User: The target is a transcriptional regulator from Gammaproteobacteria, and the binder is an antibody Fv. How does the starting design sit on it?

Target: MINKALRLIRQYHSVSIATLSAEFELSREQLIALESGQKPIDKKLLQKYSDKFDIPMSSLIMFSESIKNEGRISKKFRKLMASKVIDIAEWALERHEKKIQT

Starting design: VH: EVQLVQSGAEVKKPGASVKVSCKASGYTFNRYLMHWVRQAPGQGLEWIGGITPIFGTTKYRQKFQGRVTMTADTSTSTVYMELSSLRSEDTAVYYCARPAGDDPYGYTDGYMDVWGQGTLVTVSS VL: DVQVTQSPSSLSASVGDRVTITCRSSQSLPSKYASYLYSWYLHKPGKAPQLLIYEASKRASGVPDRFSGSGSGTDFTLTISSLQPEDFATYYCMQALGYPYTFGQGTKVEIK

This is the structural model for those sequences.
């Protein structure tokens, strides 16, 4: 679910896949494969997201774990996370629960 | 078929506000960034801003910051652009636009393929 | 903000002429994928703009083969290999390196 967390963070900030892939020196197809879960996400890529969006890598990982647990945000997560990540997580999880399909 | 249908022409006095609508159909509305672009008489194209409807997050060109508000209604697949404190130089045709494709995650972005028909806003005394 | 400057601002040409329009960005992105961030549009009075070229070189659906785009770094070109009567219009490049997105000032192609 780290792939979904990273996609949601990009979309929340209104950053295009074209812009982000170009900045990360990845093809559009490579970045899509990473964000869709077709290709594994490594530590170097997490660092690029962390730097671009000013979110600690630990917060990205905990956000991913929150999504895996049926999208509920624990009290422990809230205490440990930057407020920006919590806001994105709550917004995304609330919307995810309401969607039937895209 | 993806379509963007805008509200009709408007005539306003200086200092008033205008709200232009853009109704989308034929795609998964809420995950595509919707852009607004205008052209004043004798001028080039000018990007005003955009909205990501699923989050309601916006980006505005700085010259419009404080005068423009973009909103989305996901239940009607409609984006609105409101411009306040109108001046004569705001007389323009206003367009909504987005990339083509049926990609609910917005992977096909960074350009504007589908355009609304345009809405003429005239600001005169 | 990234600025894009087109050259020329206007030109006169005859049907059948080869036309080249250039777009120069005030900033470069040192990435071989920077081309993703440039597009070209055609605009006629009373009509919505029409996408011609995206990702610097890819033709949009339904756009004739006479339109082509190229470029790298800060310099991008739109070429019309053989101008047709319907091609007399104003042409714009656009950058999407970041917000705000910006268009060039436009190039008006007129009948000679």
């Amino acid at each position: 679910m780290i792939n979904k967390a990273l996609r949601l963070i990009r979309q929340y900030h209104s950053v295009s896949i074209a812009t982000l892939s170009a900045e990360f020196e990845l093809s559009r197809e490579q970045l899509i494969a990473l964000e869709s879960g077709q290709k594994p996400i490594d530590k170097k890529l997490l660092q690029k997201y962390s730097d671009k969006f000013d979110i600690p890598m630990s917060s990205l990982i905990m956000f991913s774990e929150s999504i895996k647990n049926e999208g509920r945000i624990s009290k422990k997560f809230r205490k440990l996370m930057a407020s920006k990540v919590i806001d994105i997580a709550e917004w995304a999880l609330e919307r995810h629960e309401k969607k039937i399909q895209t | 078929e993806v379509q963007l249908v805008q509200s009709g022409a408007e005539v306003k006095k200086p200092g008033a506000s205008v709200k232009v609508s853009c109704k989308a159909s034929g795609y998964t509305f809420n995950r595509y960034l919707m852009h607004w672009v205008r052209q004043a008489p004798g001028q080039g194209l000018e990007w005003i801003g955009g909205i990501t409807p699923i989050f309601g997050t916006t980006k505005y060109r700085q010259k419009f910051q404080g005068r423009v508000t973009m909103t989305a209604d996901t239940s009607t697949s409609t984006v609105y652009m409101e411009l306040s404190s109108l001046r004569s130089e705001d007389t323009a045709v206003y367009y909504c636009a987005r990339p083509a494709g049926d990609d609910p995650y917005g992977y096909t972005d960074g350009y504007m393929d589908v355009w609304g028909q345009g809405t003429l806003v005239t600001v005169s005394s | 903000d990234v600025q894009v400057t087109q050259s020329p601002s206007s030109l006169s040409a005859s049907v059948g002429d080869r036309v080249t329009i250039t777009c120069r960005s005030s900033q470069s992105l040192p990435s071989k994928y920077a081309s993703y961030l440039y597009s070209w549009y055609l605009h006629k009075p009373g009509k919505a703009p029409q996408l011609l070229i995206y990702e610097a070189s890819k033709r949009a659906s339904g756009v004739p083969d006479r339109f082509s785009g190229s470029g790298s770094g800060t310099d991008f070109t739109l070429t019309i290999s053989s101008l047709q009567p319907e091609d007399f219009a104003t042409y714009y490049c656009m950058q999407a390196l970041g917000y705000p997105y910006t268009f060039g000032q436009g190039t008006k192609v007129e009948i000679k």

Model: Every structure and outcome here is computed rather than measured. Numbering runs sequentially along each chain.

Heavy CDR-H2 lies against target Q11, Y12 and W91, and both chains meet the target loop at S14. Light CDR-L1 covers the target's helix and loop from A18 to R28, while heavy D109 and light E55 form salt bridges with target R28. This design is the reference until a step improves on it.

User: What does light S31->D do?

Model: The variant is expected to be a much weaker binder. In CDR-L1, light S31 hydrogen-bonds to the backbone of target A22. Aspartate cannot donate that bond as a hydroxyl can, a plausible cause, though the variant has no reliable pose to inspect.

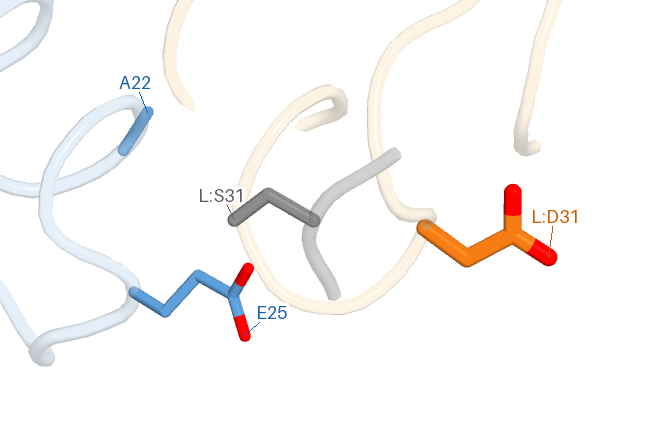
Light S31->D is overlaid on the reference pose near target A22 and E25, with the old side chain gray, the new one orange and target residues blue. In every panel, a dashed line is a polar contact in that particular model; only those that persist from model to model count as bonds in the text.

User: What about heavy G110->E with light Y36->R and Y99->F?

Model: The predicted effect is negative. Light Y36 rests against target A18, S27 and R28 and bonds to R28's backbone. Light Y99 bonds to the backbone of target S14, and heavy G110 grazes target S16. The new pose is uncertain. Arginine might repel target R28, and phenylalanine lacks a hydroxyl, but no edit is isolated.

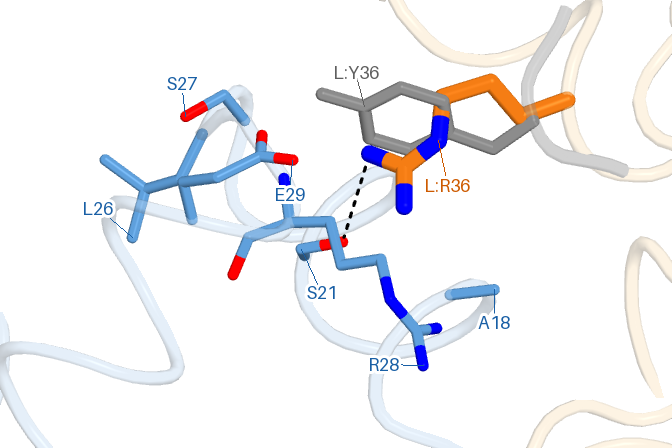
Light Y36->R is shown with target A18, S27 and R28.

User: And light L29->E?

Model: A weaker binder is expected. Light L29 lies against target A22 and E23. Glutamate would put a negative charge beside E23, which probably suits the spot less than leucine, although its placement is unresolved.

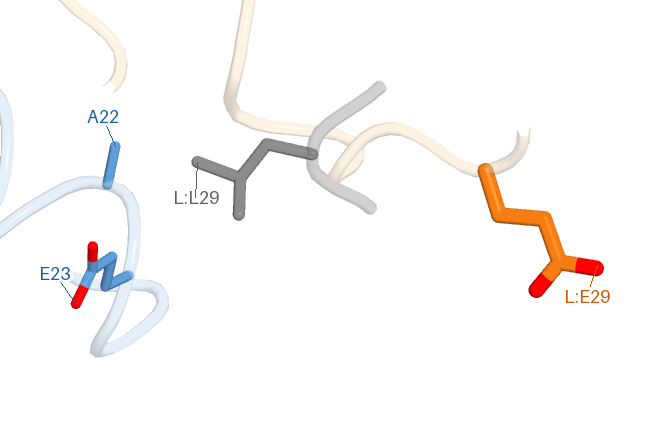
Light L29->E is overlaid on the reference pose beside target A22 and E23.

User: How do heavy T28->S and light Y33->R fare?

Model: Their predicted effect is strongly negative. Heavy T28 has no lasting target contact, whereas light Y33 covers target A22, E25, L26 and S27. Losing that ring is the likelier cause, but no dependable pose confirms it.

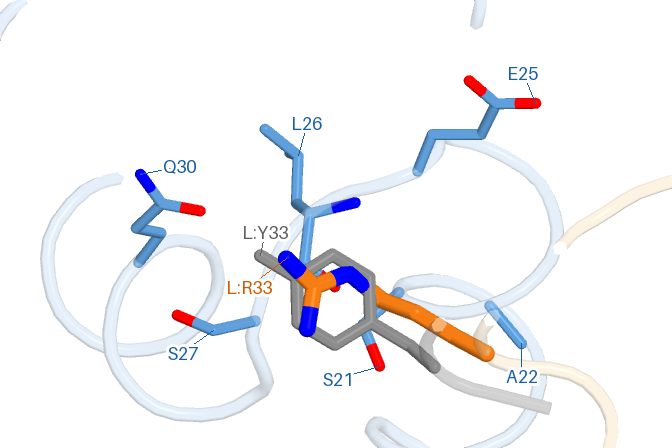
Light Y33->R appears with target A22, E25, L26 and S27.

User: Suppose heavy T28->N comes with light Y36->L?

Model: This pair is expected to give a weaker binder, and its pose is unclear. With heavy T28 making no steady contact, suspicion falls on light Y36, whose ring and hydrogen bond to target R28 leucine would not reproduce.

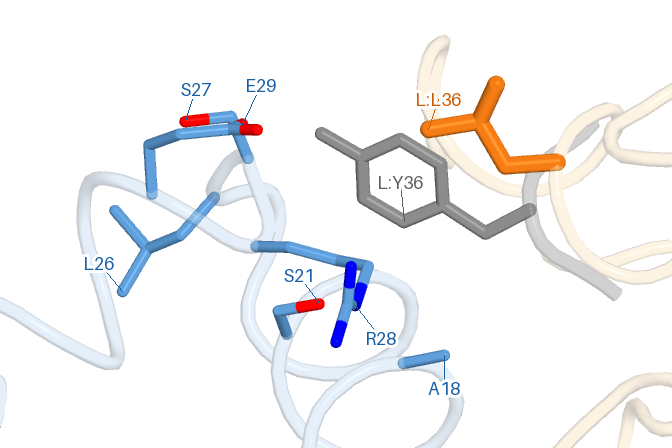
Light Y36->L is shown near target A18, S27 and R28.

User: What happens with heavy Y105->F and G106->E plus light L29->F?

Model: Together they have a negative predicted effect. In CDR-H3, the backbone of heavy Y105 bonds to target Q11, which heavy G106 also brushes. Replacing glycine could strain the loop, or phenylalanine at light 29 could crowd target A22 and E23. Without a trustworthy pose, the cause stays open.

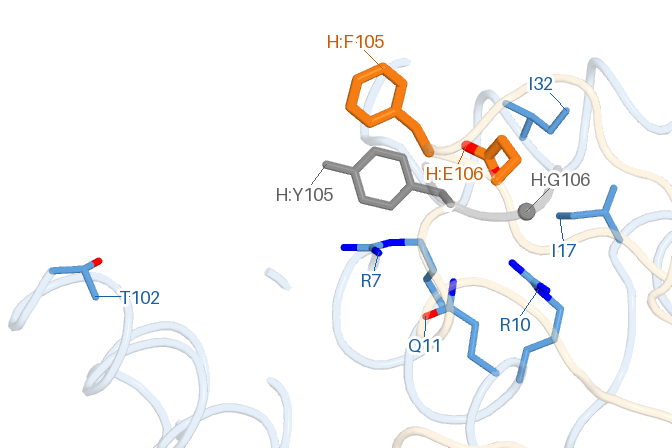
Heavy Y105->F and G106->E appear with target R7, Q11, I17 and I32.

User: And light Y36->L with light Y101->H?

Model: Here too, a weaker binder is expected. Light Y101, in CDR-L3, only skims target S16, so losing light Y36's fit against target A18, S27 and R28 seems more important. The new contacts cannot be assigned.

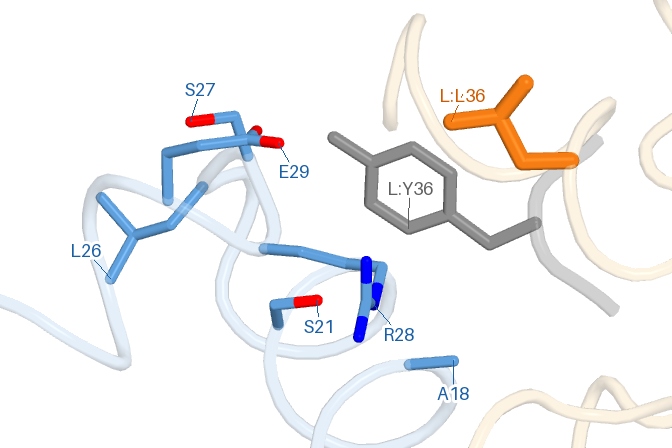
Light Y36->L is drawn among target A18, L26, S27 and R28.

User: What of heavy P104->A with light Y33->T and Y36->D?

Model: The predicted effect is large and negative, with no settled pose. Heavy P104 has no consistent target contact, but the two light tyrosines cover much of the target from A18 to R28. Small polar replacements would probably leave that surface poorly covered.

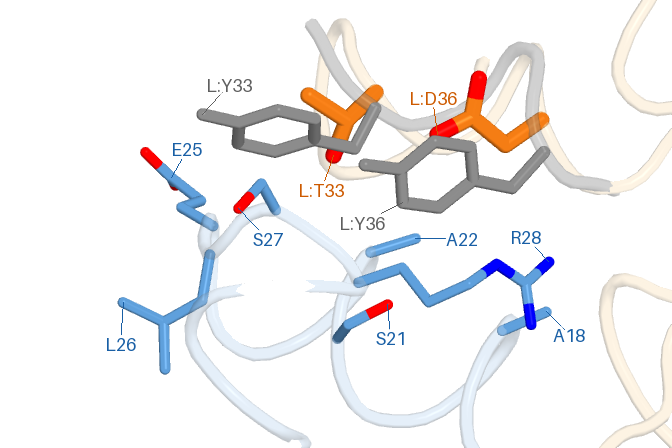
Light Y33->T and Y36->D are overlaid on the reference pose near target A18, A22, S27 and R28.

User: How about heavy P104->D and light Y101->T?

Model: This variant is expected to be a stronger binder, and it becomes the reference with both edits. Heavy D104 now brushes target R7, while light T101 gives up the faint contact with target S16.

Larger changes occur nearby. Heavy Y105 gains packing against target I32 and S36. Heavy Y107 stops packing against target R7, I17 and I32 and bonds to the backbone of S14. Removing proline may let CDR-H3 resettle, though either edit could contribute.

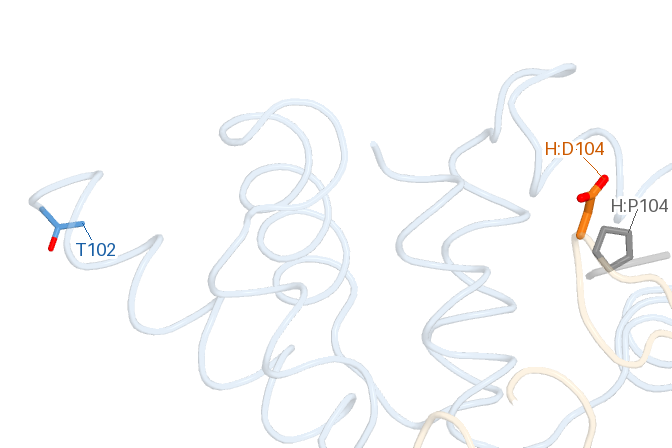
Heavy P104->D is shown with target T102.

User: What does light Y33->L do to that reference?

Model: A much weaker binder is expected. No reliable pose emerges, but this lone edit suggests that hydrophobicity is not enough against target A22 and the E25 to S27 loop. A flat ring may fit where a branched chain does not.

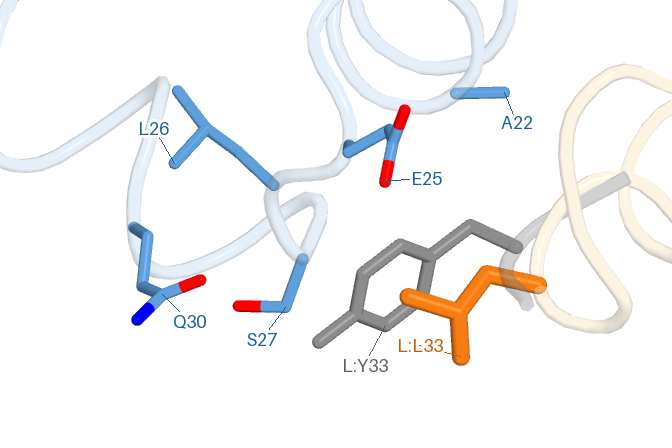
Light Y33->L is overlaid on the reference pose beside target A22, E25, L26 and S27.

User: And heavy P99->Q?

Model: The predicted effect is positive, so the edit joins the reference. At the base of CDR-H3, proline makes no steady contact, and glutamine just reaches target S16. Heavy Y105 gains packing on target I17 and a hydrogen bond to E35 while leaving S36. Heavy Y107 loses bonds to the backbone of target S14 and V15. The benefit may therefore come indirectly, through loop shape.

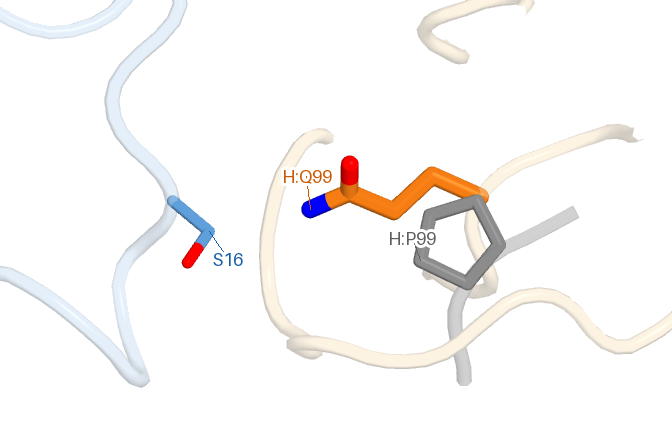
Heavy P99->Q appears beside target S16.

User: What follows from heavy F55->L?

Model: It is expected to make a weaker binder. This CDR-H2 phenylalanine sits against target Q11, Y12 and W91, and leucine keeps only Y12 and W91. Elsewhere, heavy K59 loses packing on target S14 and light Y36 on target S27, although light S31 gains some on target A22. The broader ring probably fills this aromatic patch better.

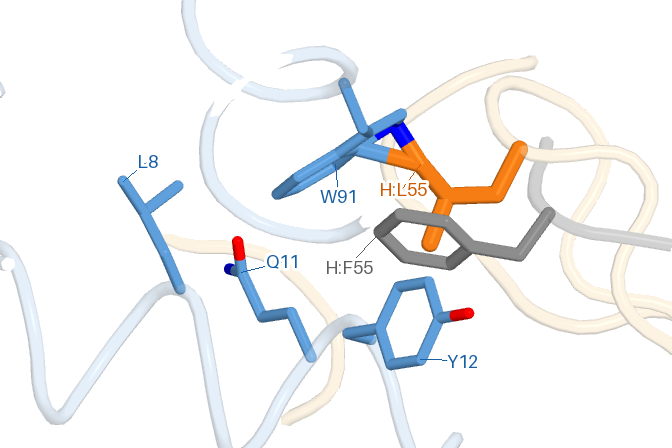
Heavy F55->L is shown with target L8, Q11, Y12 and W91.

User: What about heavy L33->N and T108->F with light Y36->E?

Model: This step has a strongly negative predicted effect. In the reference, heavy L33 touches target S14, and heavy T108 lies against target I17 and pairs backbones with A18. Light Y36 supplies its ring beside target R28. Any of these could be disrupted, and the pose is too uncertain to say which.

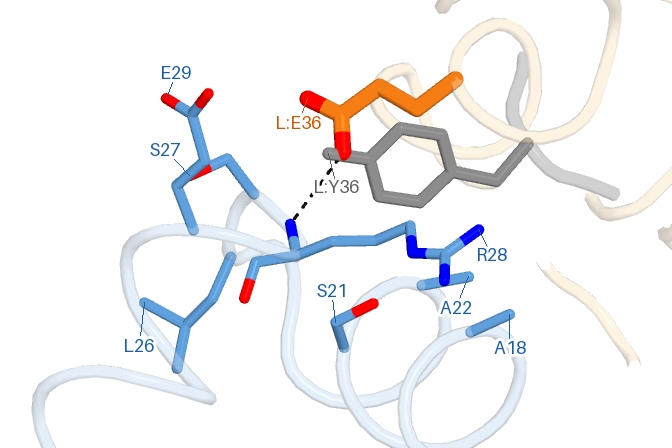
Light Y36->E appears near target A18, S27 and R28.

User: And heavy D104->E and G110->P with light Y36->L?

Model: The result is expected to be a far weaker binder. Light L36 still meets target A18 and R28 but loses the S27 contact and the backbone bond. Heavy E104 no longer brushes target R7, and heavy P110 grazes target T19 as well as S16 and A18. Hydrogen bonds from heavy Y105 to target E35 and light A96 to target T19 also vanish. The lost bonds may explain the drop, though no single edit can be blamed.

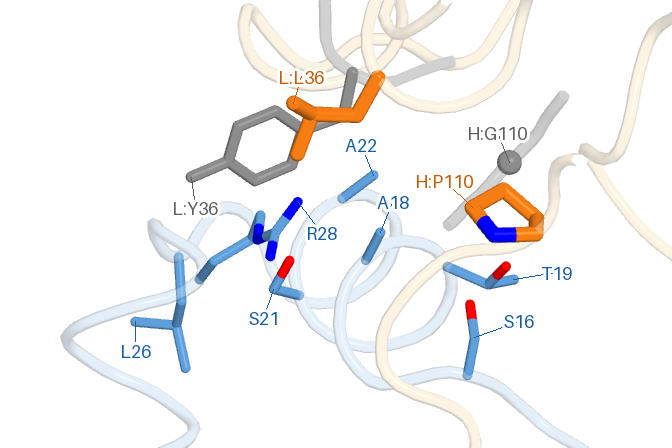
Light Y36->L and heavy G110->P are drawn with target S16, A18, T19 and R28.

User: How do heavy I54->M and D109->Y fare with light Y33->H?

Model: Their predicted effect is positive, and all three enter the reference. Heavy M54 keeps the packing on target W91 and adds a hydrogen bond to it through its own backbone. Heavy D109, by now only grazing target S16, A18 and R28, gives way to a tyrosine that lies against R28. Light H33 holds target A22, L26 and S27, drops E25 and bonds to S27's backbone, consistent with this site favoring a flat, polar ring. Heavy T108 loses its packing on target I17. Credit cannot be divided among the edits.

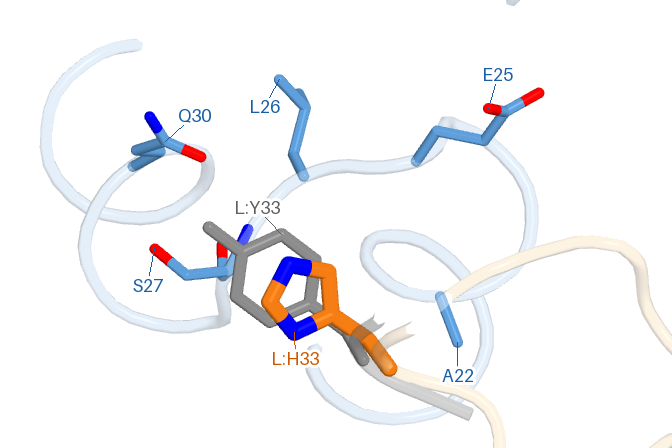
Light Y33->H is shown with target A22, E25, L26 and S27.

User: What does heavy Y107->R do?

Model: The predicted effect is sharply negative. Heavy Y107 rests on target Q11, and its backbone bonds to target R10 and I17. Arginine cannot be placed reliably, but losing the ring and adding positive charge near target R10 could unseat the loop.

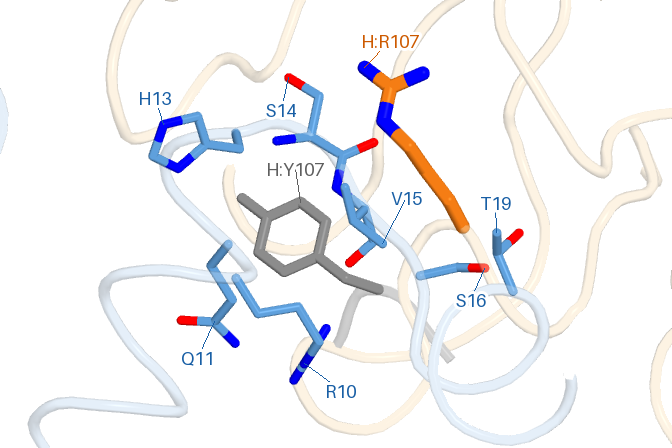
Heavy Y107->R is overlaid on the reference pose near target R10, Q11 and S14.

User: Which design comes out best?

Model: The one carrying heavy I54->M, P99->Q, P104->D and D109->Y with light Y33->H and Y101->T. It is expected to be a much stronger binder than the start, and its modelled interface is moderately confident.

Best design: VH: EVQLVQSGAEVKKPGASVKVSCKASGYTFNRYLMHWVRQAPGQGLEWIGGITPMFGTTKYRQKFQGRVTMTADTSTSTVYMELSSLRSEDTAVYYCARQAGDDDYGYTYGYMDVWGQGTLVTVSS VL: DVQVTQSPSSLSASVGDRVTITCRSSQSLPSKHASYLYSWYLHKPGKAPQLLIYEASKRASGVPDRFSGSGSGTDFTLTISSLQPEDFATYYCMQALGYPTTFGQGTKVEIK

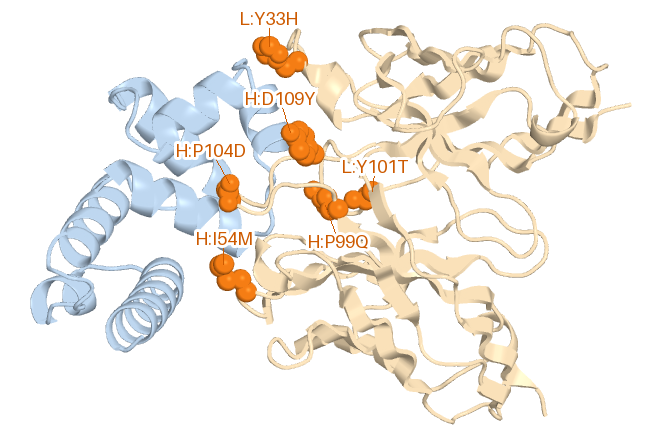
The whole final complex shows the target in pale blue and the binder in pale orange, with side chains that differ from the start as orange spheres.

User: So what does this target want from a binder?

Model: Along target A18 to R28, the predictions favor a ring at light 33, serine at light 31 and leucine at light 29. Tyrosine also seems preferred at light 36, though it is only ever replaced alongside other edits. Around target Q11, Y12 and W91, they favor the aromatic heavy F55 and Y107, with heavy Y105 reaching target I17, I32 and E35. Glutamine is favored over proline at heavy 99, while heavy M54, D104 and Y109 and light H33 and T101 have support only in combination.

They argue against acidic side chains at light 29 and 31, leucine in place of the rings at light 33 and heavy 55, and arginine at heavy 107.